A minibinder against a helical face of S23 ribosomal protein

The surface that the binder covers on S23 ribosomal protein is built mostly from helices, with a few loop residues alongside. It mixes aliphatic and aromatic side chains with polar groups and several lysines and arginines.

Target sequence: METSFLSQKGNYRNLIAYQKAECIYDITYYFAHHFLDRNDRTIDQMIQAAHSGKQNIAEGCAASTTSAETEIKLVNVARASLQELLIDYEDYLRVRNLIKWNVNDKNAIITRRVCAKHNESAFYRNAIQIRTDETIANIAITLIYQEDVLLRKYLNHIKDDFVKHGGIREQMTRARIEYRNKQ

Starting sequence of the 93-residue binder: MSEELIENILDLIETLYEYLMGGGSKDSESFRKKLAKRVEAVLKSLSADEFEDLIKEIFEVLLKNGISKKTAEEGIKILREVLEEVLKERKKR

This is the structural model for those sequences.
């Protein structure tokens, strides 16, 4: 079944943005446990940032039926958490003299195209099993960039919908109440 | 190199990479048909000799994306088999 880019009121599992956040979480869980020293506090910090990103999208979607303001707030918290995670991956690469792939590198181009087409977490869980820390970090960075684009589009849709339908919906609701009351 | 050729090359690499990266489909015949279409598209602009040079670059891209040498070699073997099949079909015409 094709999944919606936009929220289906309260059903976060069909959101492409949620699905991609789940991919980021699963990759980060694997990465943190396999490549960081067991006692490194960064393990918990990275997993918590990925978790916060995913959970705030789900909570924002659940709030979509009652409050656009709350939905916007929660999605922006998710974006902030994912930016923290992005920095964690970038720091990992930098301090170990590993490479963050250039946008025009052949491997980066292919990775972006593949990541854009796959939102199922099982795909990434299979894909990372035999990969290096550098490759996995770059896949995660790619997904985080794409996720932020999706979340910006999601926020714009929420704002546009409020502008287009707020006044008209209120007027139609009032008219329906008045019609019923004439009886 | 034309934008169309570049896109066809990227589609070819992407098809092969997705198969290898995603653990493969149990329906390898569907994969080989899709790969054949990508090979045909590239051969509109490249000779068979130029395609062999492209295969060397594809191998390097697979390795840089973290695919093991053994798995990348298996992917290249399939790609060469499909290339031969496509070239044979073109000669019948």
């Amino acid at each position: 079944m094709e999944t919606s880019f936009l929220s289906q009121k309260g059903n976060y599992r069909n959101l492409i943005a949620y699905q991609k956040a789940e991919c980021i979480y699963d990759i980060t869980y694997y990465f943190a446990h396999h490549f960081l020293d067991r006692n490194d506090r960064t393990i918990d910090q990275m997993i918590q940032a990925a978790h916060s990103g995913k959970q705030n999208i789900a909570e924002g979607c659940a709030a979509s039926t009652t409050s656009a303001e709350t939905e916007i707030k929660l999605v922006n918290v998710a974006r902030a958490s994912l930016q923290e995670l992005l920095i964690d991956y970038e720091d990992y690469l930098r301090v170990r003299n590993l490479i963050k792939w250039n946008v025009n590198d052949k491997n980066a181009i292919i990775t972006r195209r593949v990541c854009a087409k796959h939102n199922e977490s099982a795909f990434y869980r299979n894909a990372i099993q035999i990969r290096t820390d550098e490759t996995i970090a770059n896949i995660a960075i790619t997904l985080i960039y794409q996720e932020d684009v999706l979340l910006r589009k999601y926020l714009n849709h929420i704002k546009d919908d409020f502008v287009k339908h707020g006044g008209i919906r209120e007027q139609m609701t009032r008219a329906r109440i008045e019609y019923r009351n004439k009886q | 190199m034309s934008e169309e050729l570049i896109e066809n090359i990227l589609d070819l690499i992407e098809t092969l990479y997705e198969y290898l990266m995603g653990g493969g489909s149990k329906d390898s015949e569907s994969f080989r048909k899709k790969l054949a279409k990508r090979v045909e598209a590239v051969l509109k602009s490249l000779s068979a000799d130029e395609f062999e040079d492209l295969i060397k670059e594809i191998f390097e891209v697979l390795l840089k994306n973290g695919i093991s040498k053994k798995t990348a070699e298996e992917g290249i073997k399939i790609l060469r088999e499909v290339l031969e099949e496509v070239l044979k079909e073109r000669k019948k015409r």

All structures and effects on binding described here are computed rather than measured. Each variant is made from, and compared with, the best design so far, called the incumbent. Residues numbered above 100 belong to the target, and the rest to the binder.

Glu18→Tyr, in the binder's first helix, ranks worse than the starting design. Neither molecule can be placed reliably on the target, so contacts cannot explain the difference. The starting design remains the incumbent.

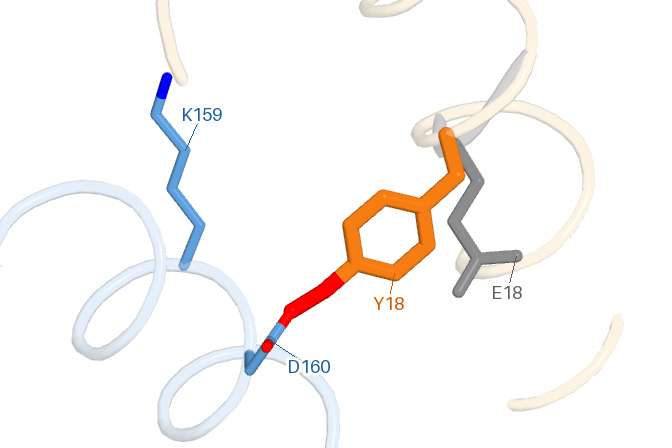
Glu18→Tyr near target Lys159 and Asp160, with the old binder laid onto the new pose, the old side chain gray, the new one orange and target residues blue. Dashes in these pictures mark polar contacts in a single prediction; the text follows the consensus of the predictions, so the two can differ.

With Met21→Phe, also in the first helix, the binder is predicted to bind far more tightly. A well-defined complex now appears, in which Phe21 rests against target Val114, Phe123, Tyr124 and Ala127 while its backbone hydrogen-bonds to Arg131. A broad, rigid ring probably fits this largely nonpolar patch better than flexible methionine does. This variant becomes the incumbent.

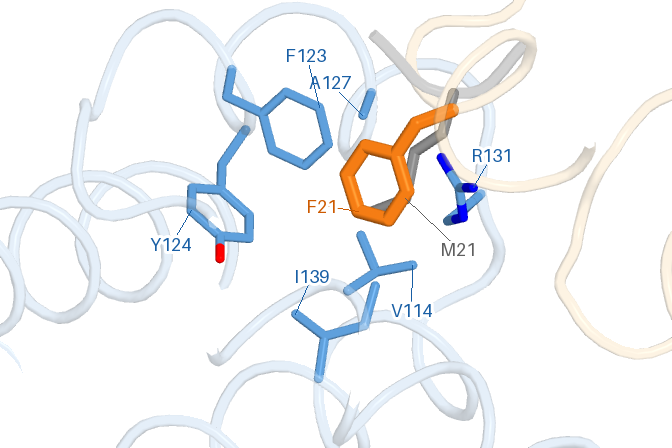
Met21→Phe among target Val114, Phe123, Tyr124, Ala127, Arg131 and Ile139.

Leu16→Val, Ser28→Val and Leu83→Tyr, in the first, second and fourth helices, together raise the predicted affinity. None of these positions holds a steady contact with the target before or after, although binder Ile13 gains one with target Lys106. The effect may be indirect, and it cannot be assigned to any one substitution. All three are carried forward.

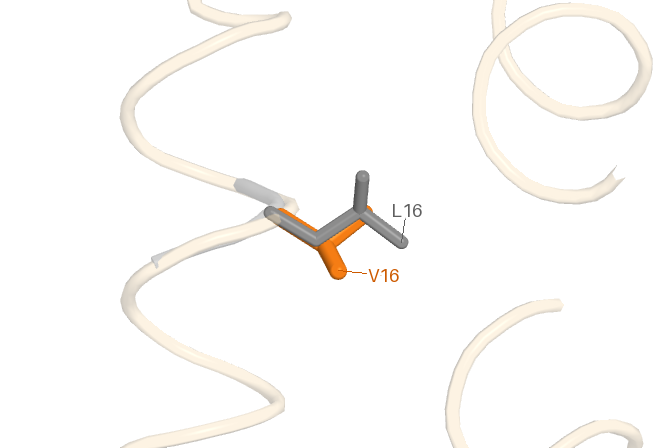
Leu16→Val, with no target residue near enough to be drawn.

Asn65→Gly, in the third helix, strengthens the modelled interaction. The asparagine lies against target Asn107 and hydrogen-bonds to Thr111, whereas glycine keeps only the backbone hydrogen bond to Arg131. Binder Tyr17 gives up its own bond to Arg131 to pack against Thr111 and hydrogen-bond to it. Binder Glu18 also reaches Val114, while Leu10 loses Ile109 and Ile13 loses Lys106. Removing the side chain plausibly frees Thr111 for the tyrosine. Gly65 joins the incumbent.

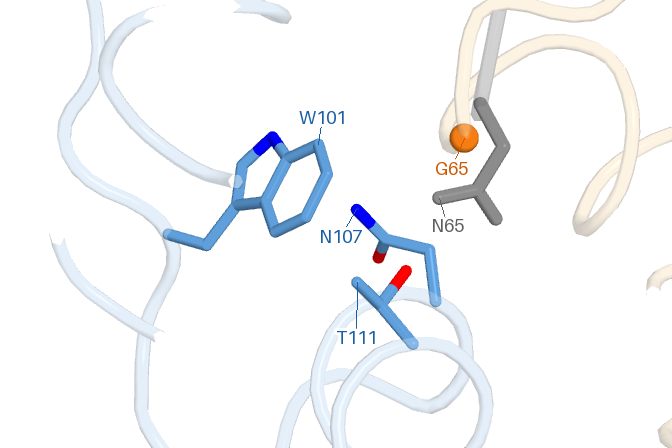
Asn65→Gly beside target Trp101, Asn107 and Thr111.

The variant combining Glu18→Ala, Phe21→Met and Arg80→Lys ranks far worse. Ala18 still touches target Val114 but loses the glutamate's salt bridge to Lys117 and hydrogen bond to His118. Met21 stays on the nonpolar patch and reaches Ile139, but no longer meets Val114 or Arg131. Position 80, in the fourth helix, has no lasting target contact in either form. Both first-helix substitutions are plausible causes, and this variant does not separate them.

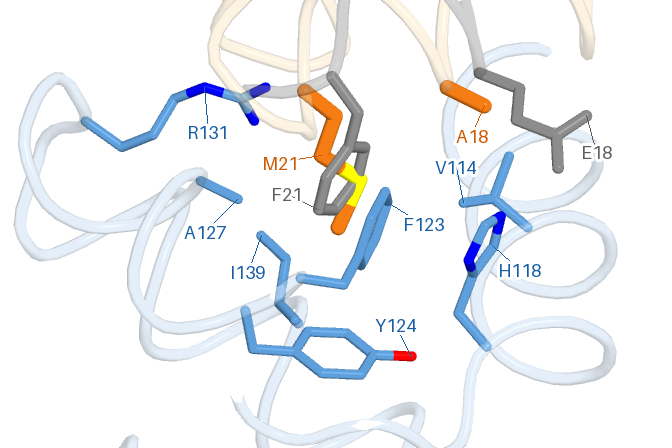
Phe21→Met and Glu18→Ala with target residues including Val114, His118, Phe123, Tyr124 and Arg131.

Glu57→Pro, in the third helix, leaves predicted affinity about the same. A salt bridge to target Lys106 disappears, and proline makes no steady contact in its place. That ion pair seems to contribute little, as is common where water competes for the charges. Proline's usual strain on a helix does not show in the ranking either. The incumbent keeps Glu57.

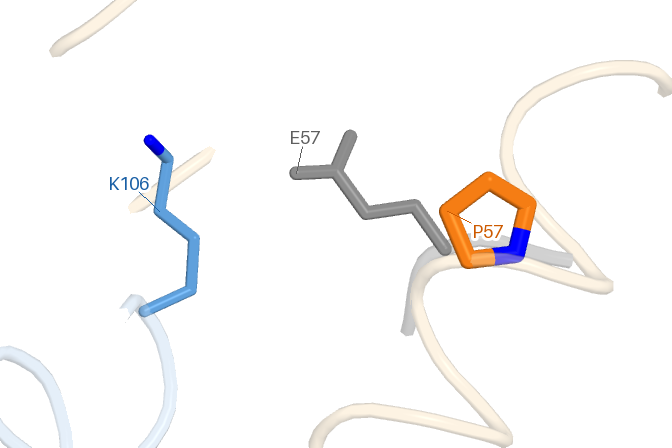
Glu57→Pro and target Lys106.

Gly65→Gln is predicted to make binding weaker. Glutamine adds packing against target Trp101 and Asn107 and hydrogen bonds to Thr111 and the Asn107 backbone, and its own backbone bonds to Thr135 as well as Arg131. Binder Tyr17, however, leaves Thr111 and returns to Arg131, much as it sits with Asn65. The new contacts apparently do not repay the displacement of the tyrosine, and Gly65 stays.

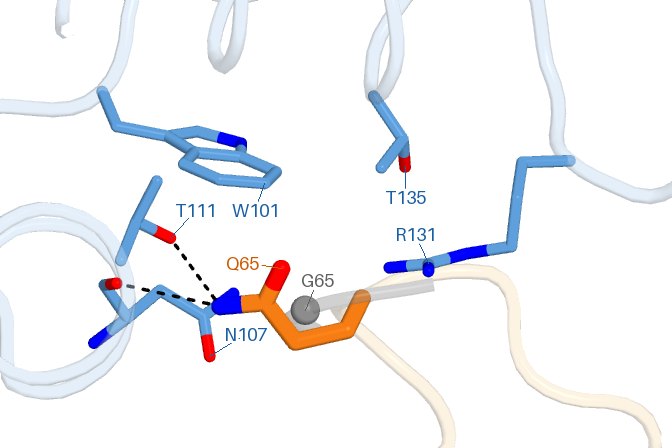
Gly65→Gln with target Trp101, Asn107, Thr111, Arg131 and Thr135.

Gly22→Glu, in the loop after the first helix, ranks level with the incumbent. Glycine only grazes target Asn126, Ala127 and Ile130, while glutamate lies against Phe123 and Asn126 and hydrogen-bonds to the latter. Elsewhere, binder Phe21 gains Ile139, but the Gly65 backbone loses its bond to Arg131. Gains and losses may cancel, and the substitution is not kept.

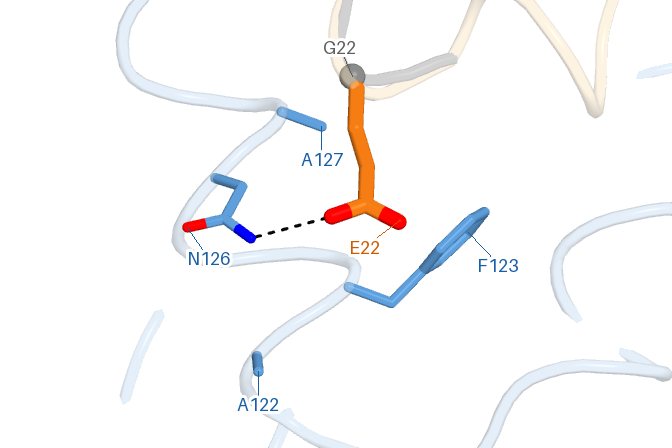
Gly22→Glu next to target Ala122, Phe123, Asn126 and Ala127.

When Gly65→Leu, Gly66→Gln and Ile67→Leu are made together, at the end of the third helix and in the following loop, the modelled interaction gets weaker. Leu65 gains packing against target Trp101, Asn107 and Ile110. Gln66 turns glancing contacts with Arg131 and Thr135 into closer ones and hydrogen-bonds to Thr132, while position 67 remains marginal. Once again binder Tyr17 trades Thr111 for Arg131. This fits the idea that a side chain at 65 interferes with the tyrosine, though the loop substitutions may also contribute.

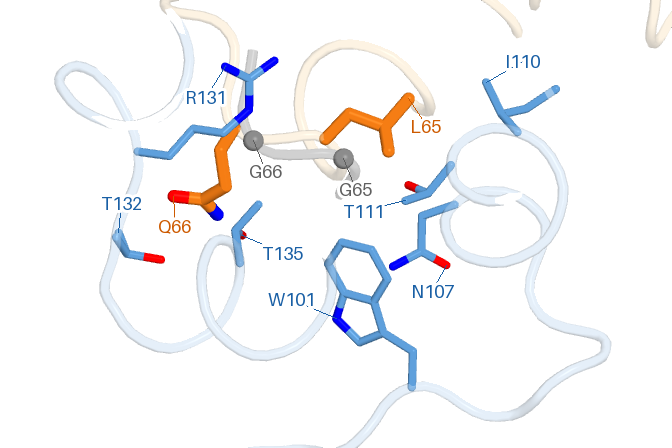
Gly65→Leu and Gly66→Gln with target residues including Trp101, Asn107, Thr111, Arg131 and Thr132.

Predicted affinity is far lower with Gly22→Val. The light contacts of the glycine give way to a complex with no reliable arrangement at all. Because glutamate is tolerated here, size alone is an unlikely reason. Valine branches close to the backbone and may suit the loop's conformation or the available space poorly, but there are no contacts to confirm this.

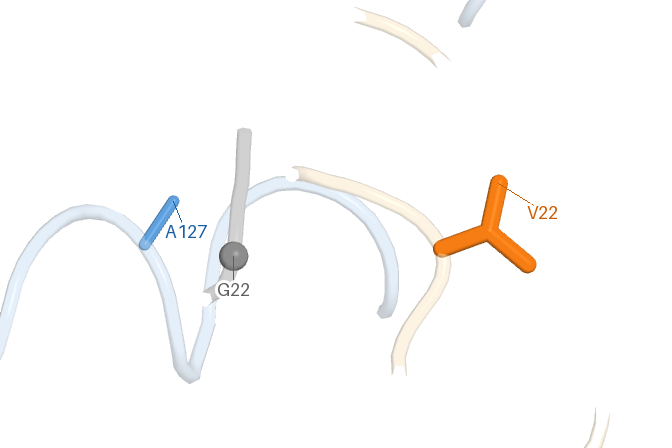
Gly22→Val near target Ala127, with the variant laid onto the earlier design's pose.

Glu14→Val, in the first helix, makes little difference to the ranking. The glutamate forms salt bridges with target Arg113 and Lys117. Valine gives these up, stays against Arg113 and adds contact with Ile110, and binder Lys34 no longer sits close to the like charge of Lys117. Nonpolar packing and reduced repulsion may offset the lost ion pairs. Glu14 is retained.

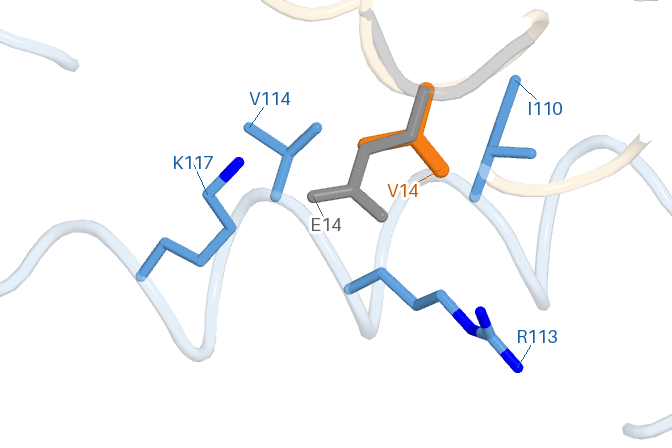
Glu14→Val with target Ile110, Arg113, Val114 and Lys117.

The Lys64→Ala variant, altered in the third helix, is predicted to bind about as tightly as the incumbent. Both residues touch target Asn107 and hydrogen-bond to it through their backbone, which suggests that the lysine's length and charge add little. The incumbent is unchanged.

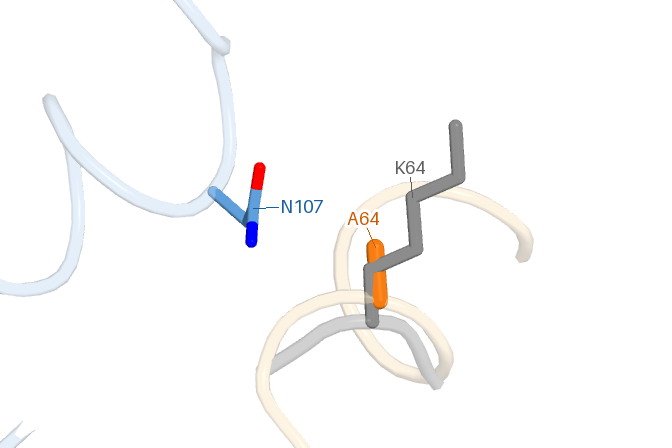
Lys64→Ala beside target Asn107.

After Ile13→Leu, in the first helix, the modelled interaction is essentially as strong as before. Leucine preserves the contact with target Ile110 and adds Lys106, while binder Leu10 shifts from Ile110 to Ile109. Either isomer appears able to cover this aliphatic surface, and Ile13 stays.

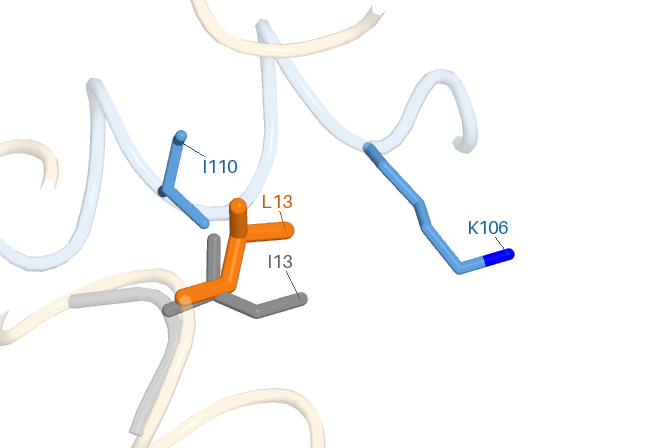
Ile13→Leu with target Lys106 and Ile110.

Phe21→Met, Lys64→Ala and Val82→Ile together give a far lower predicted affinity. Met21 touches target Phe123, Ala127 and Ile139 but loses Val114, Tyr124 and Arg131, and binder Tyr17 also parts from Val114. Ala64 keeps its contacts with Asn107 and is neutral on its own, while position 82, in the fourth helix, has no steady target contact. Loss of the aromatic ring is therefore the likeliest cause, although it is not isolated here.

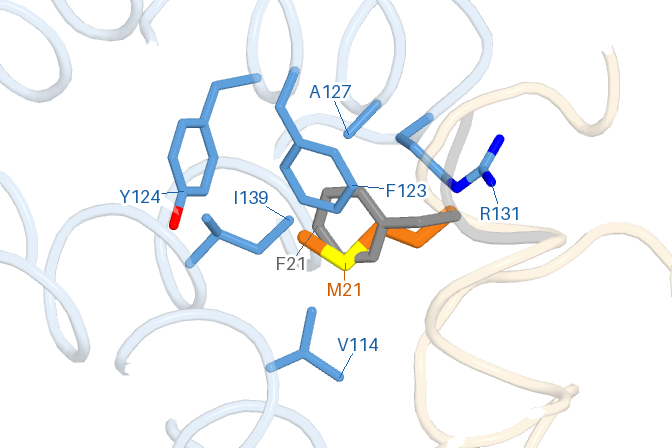
Phe21→Met among target Val114, Phe123, Tyr124, Ala127, Arg131 and Ile139.

Phe21→Glu ranks far worse. Without the ring that spans target Val114, Phe123, Tyr124 and Ala127, the binder has no dependable placement. Burying a carboxylate among these residues would probably cost too much in lost hydration, even with Arg131 nearby.

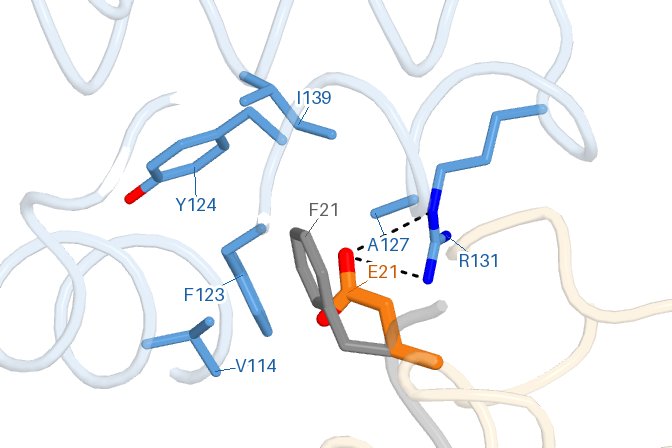
Phe21→Glu with target Val114, Phe123, Tyr124, Ala127, Arg131 and Ile139.

With Val61→His, Lys64→Ser and Gly65→Val, all in the third helix, the binder is predicted to bind far more weakly. In the incumbent, Val61 rests on target Lys106 and Asn107, and the backbones of Lys64 and Gly65 bond to Asn107 and Arg131 respectively. The variant yields no trustworthy complex to compare. Val65 fits the pattern of unfavorable side chains at that position, but the bulkier, more polar His61 or the weaker helix former Ser64 could also matter.

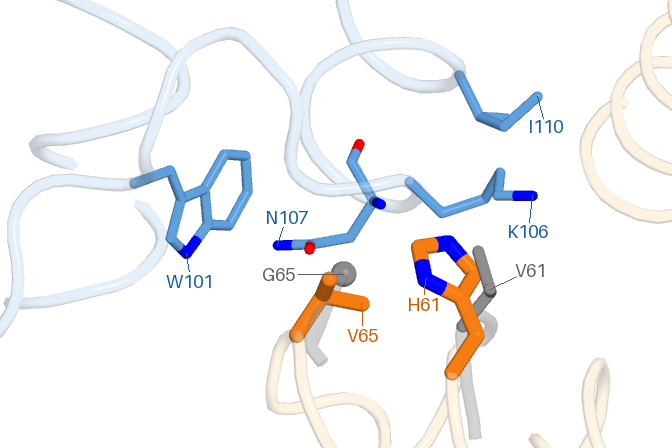
Gly65→Val and Val61→His near target Trp101, Lys106, Asn107 and Ile110, with the variant laid onto the earlier design's pose.

The best design of the series carries Leu16→Val, Met21→Phe, Ser28→Val, Asn65→Gly and Leu83→Tyr. It ranks far better than the start, and its interface is predicted with confidence.

Its sequence: MSEELIENILDLIETVYEYLFGGGSKDVESFRKKLAKRVEAVLKSLSADEFEDLIKEIFEVLLKGGISKKTAEEGIKILREVYEEVLKERKKR

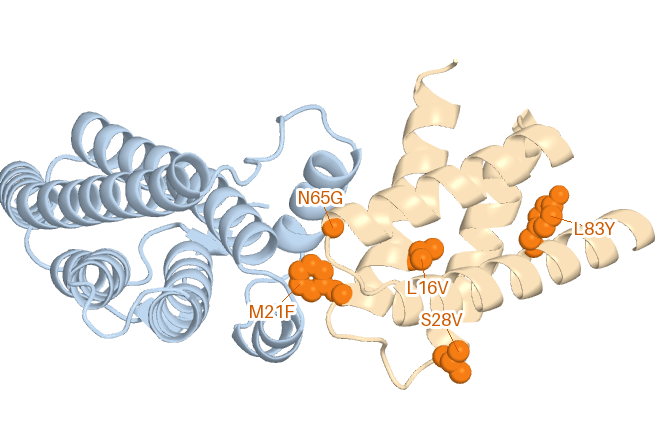
The whole final complex, with the target pale blue, the binder pale orange and the side chains that differ from the start as orange spheres.

Against this target, the predictions favor above all an aromatic ring at binder position 21, where phenylalanine covers target Val114, Phe123, Tyr124 and Ala127. They also favor glycine at 65, apparently because it lets binder Tyr17 settle on Thr111. Around these positions, aliphatic Leu10 and Ile13 cover target Ile110, and Val61 meets Lys106 and Asn107. Acidic Glu7, Asp11, Glu14 and Glu18 face the basic pair Arg113 and Lys117, though not every salt bridge is needed: those of Glu14 or Glu57 can go with little predicted change. Position 13 also accepts leucine, and 64 accepts alanine. Val16, Val28 and Tyr83 are supported only as a group.

The predictions disfavor methionine or glutamate at 21, valine in the loop at 22, and side chains at 65, even those that add contacts of their own.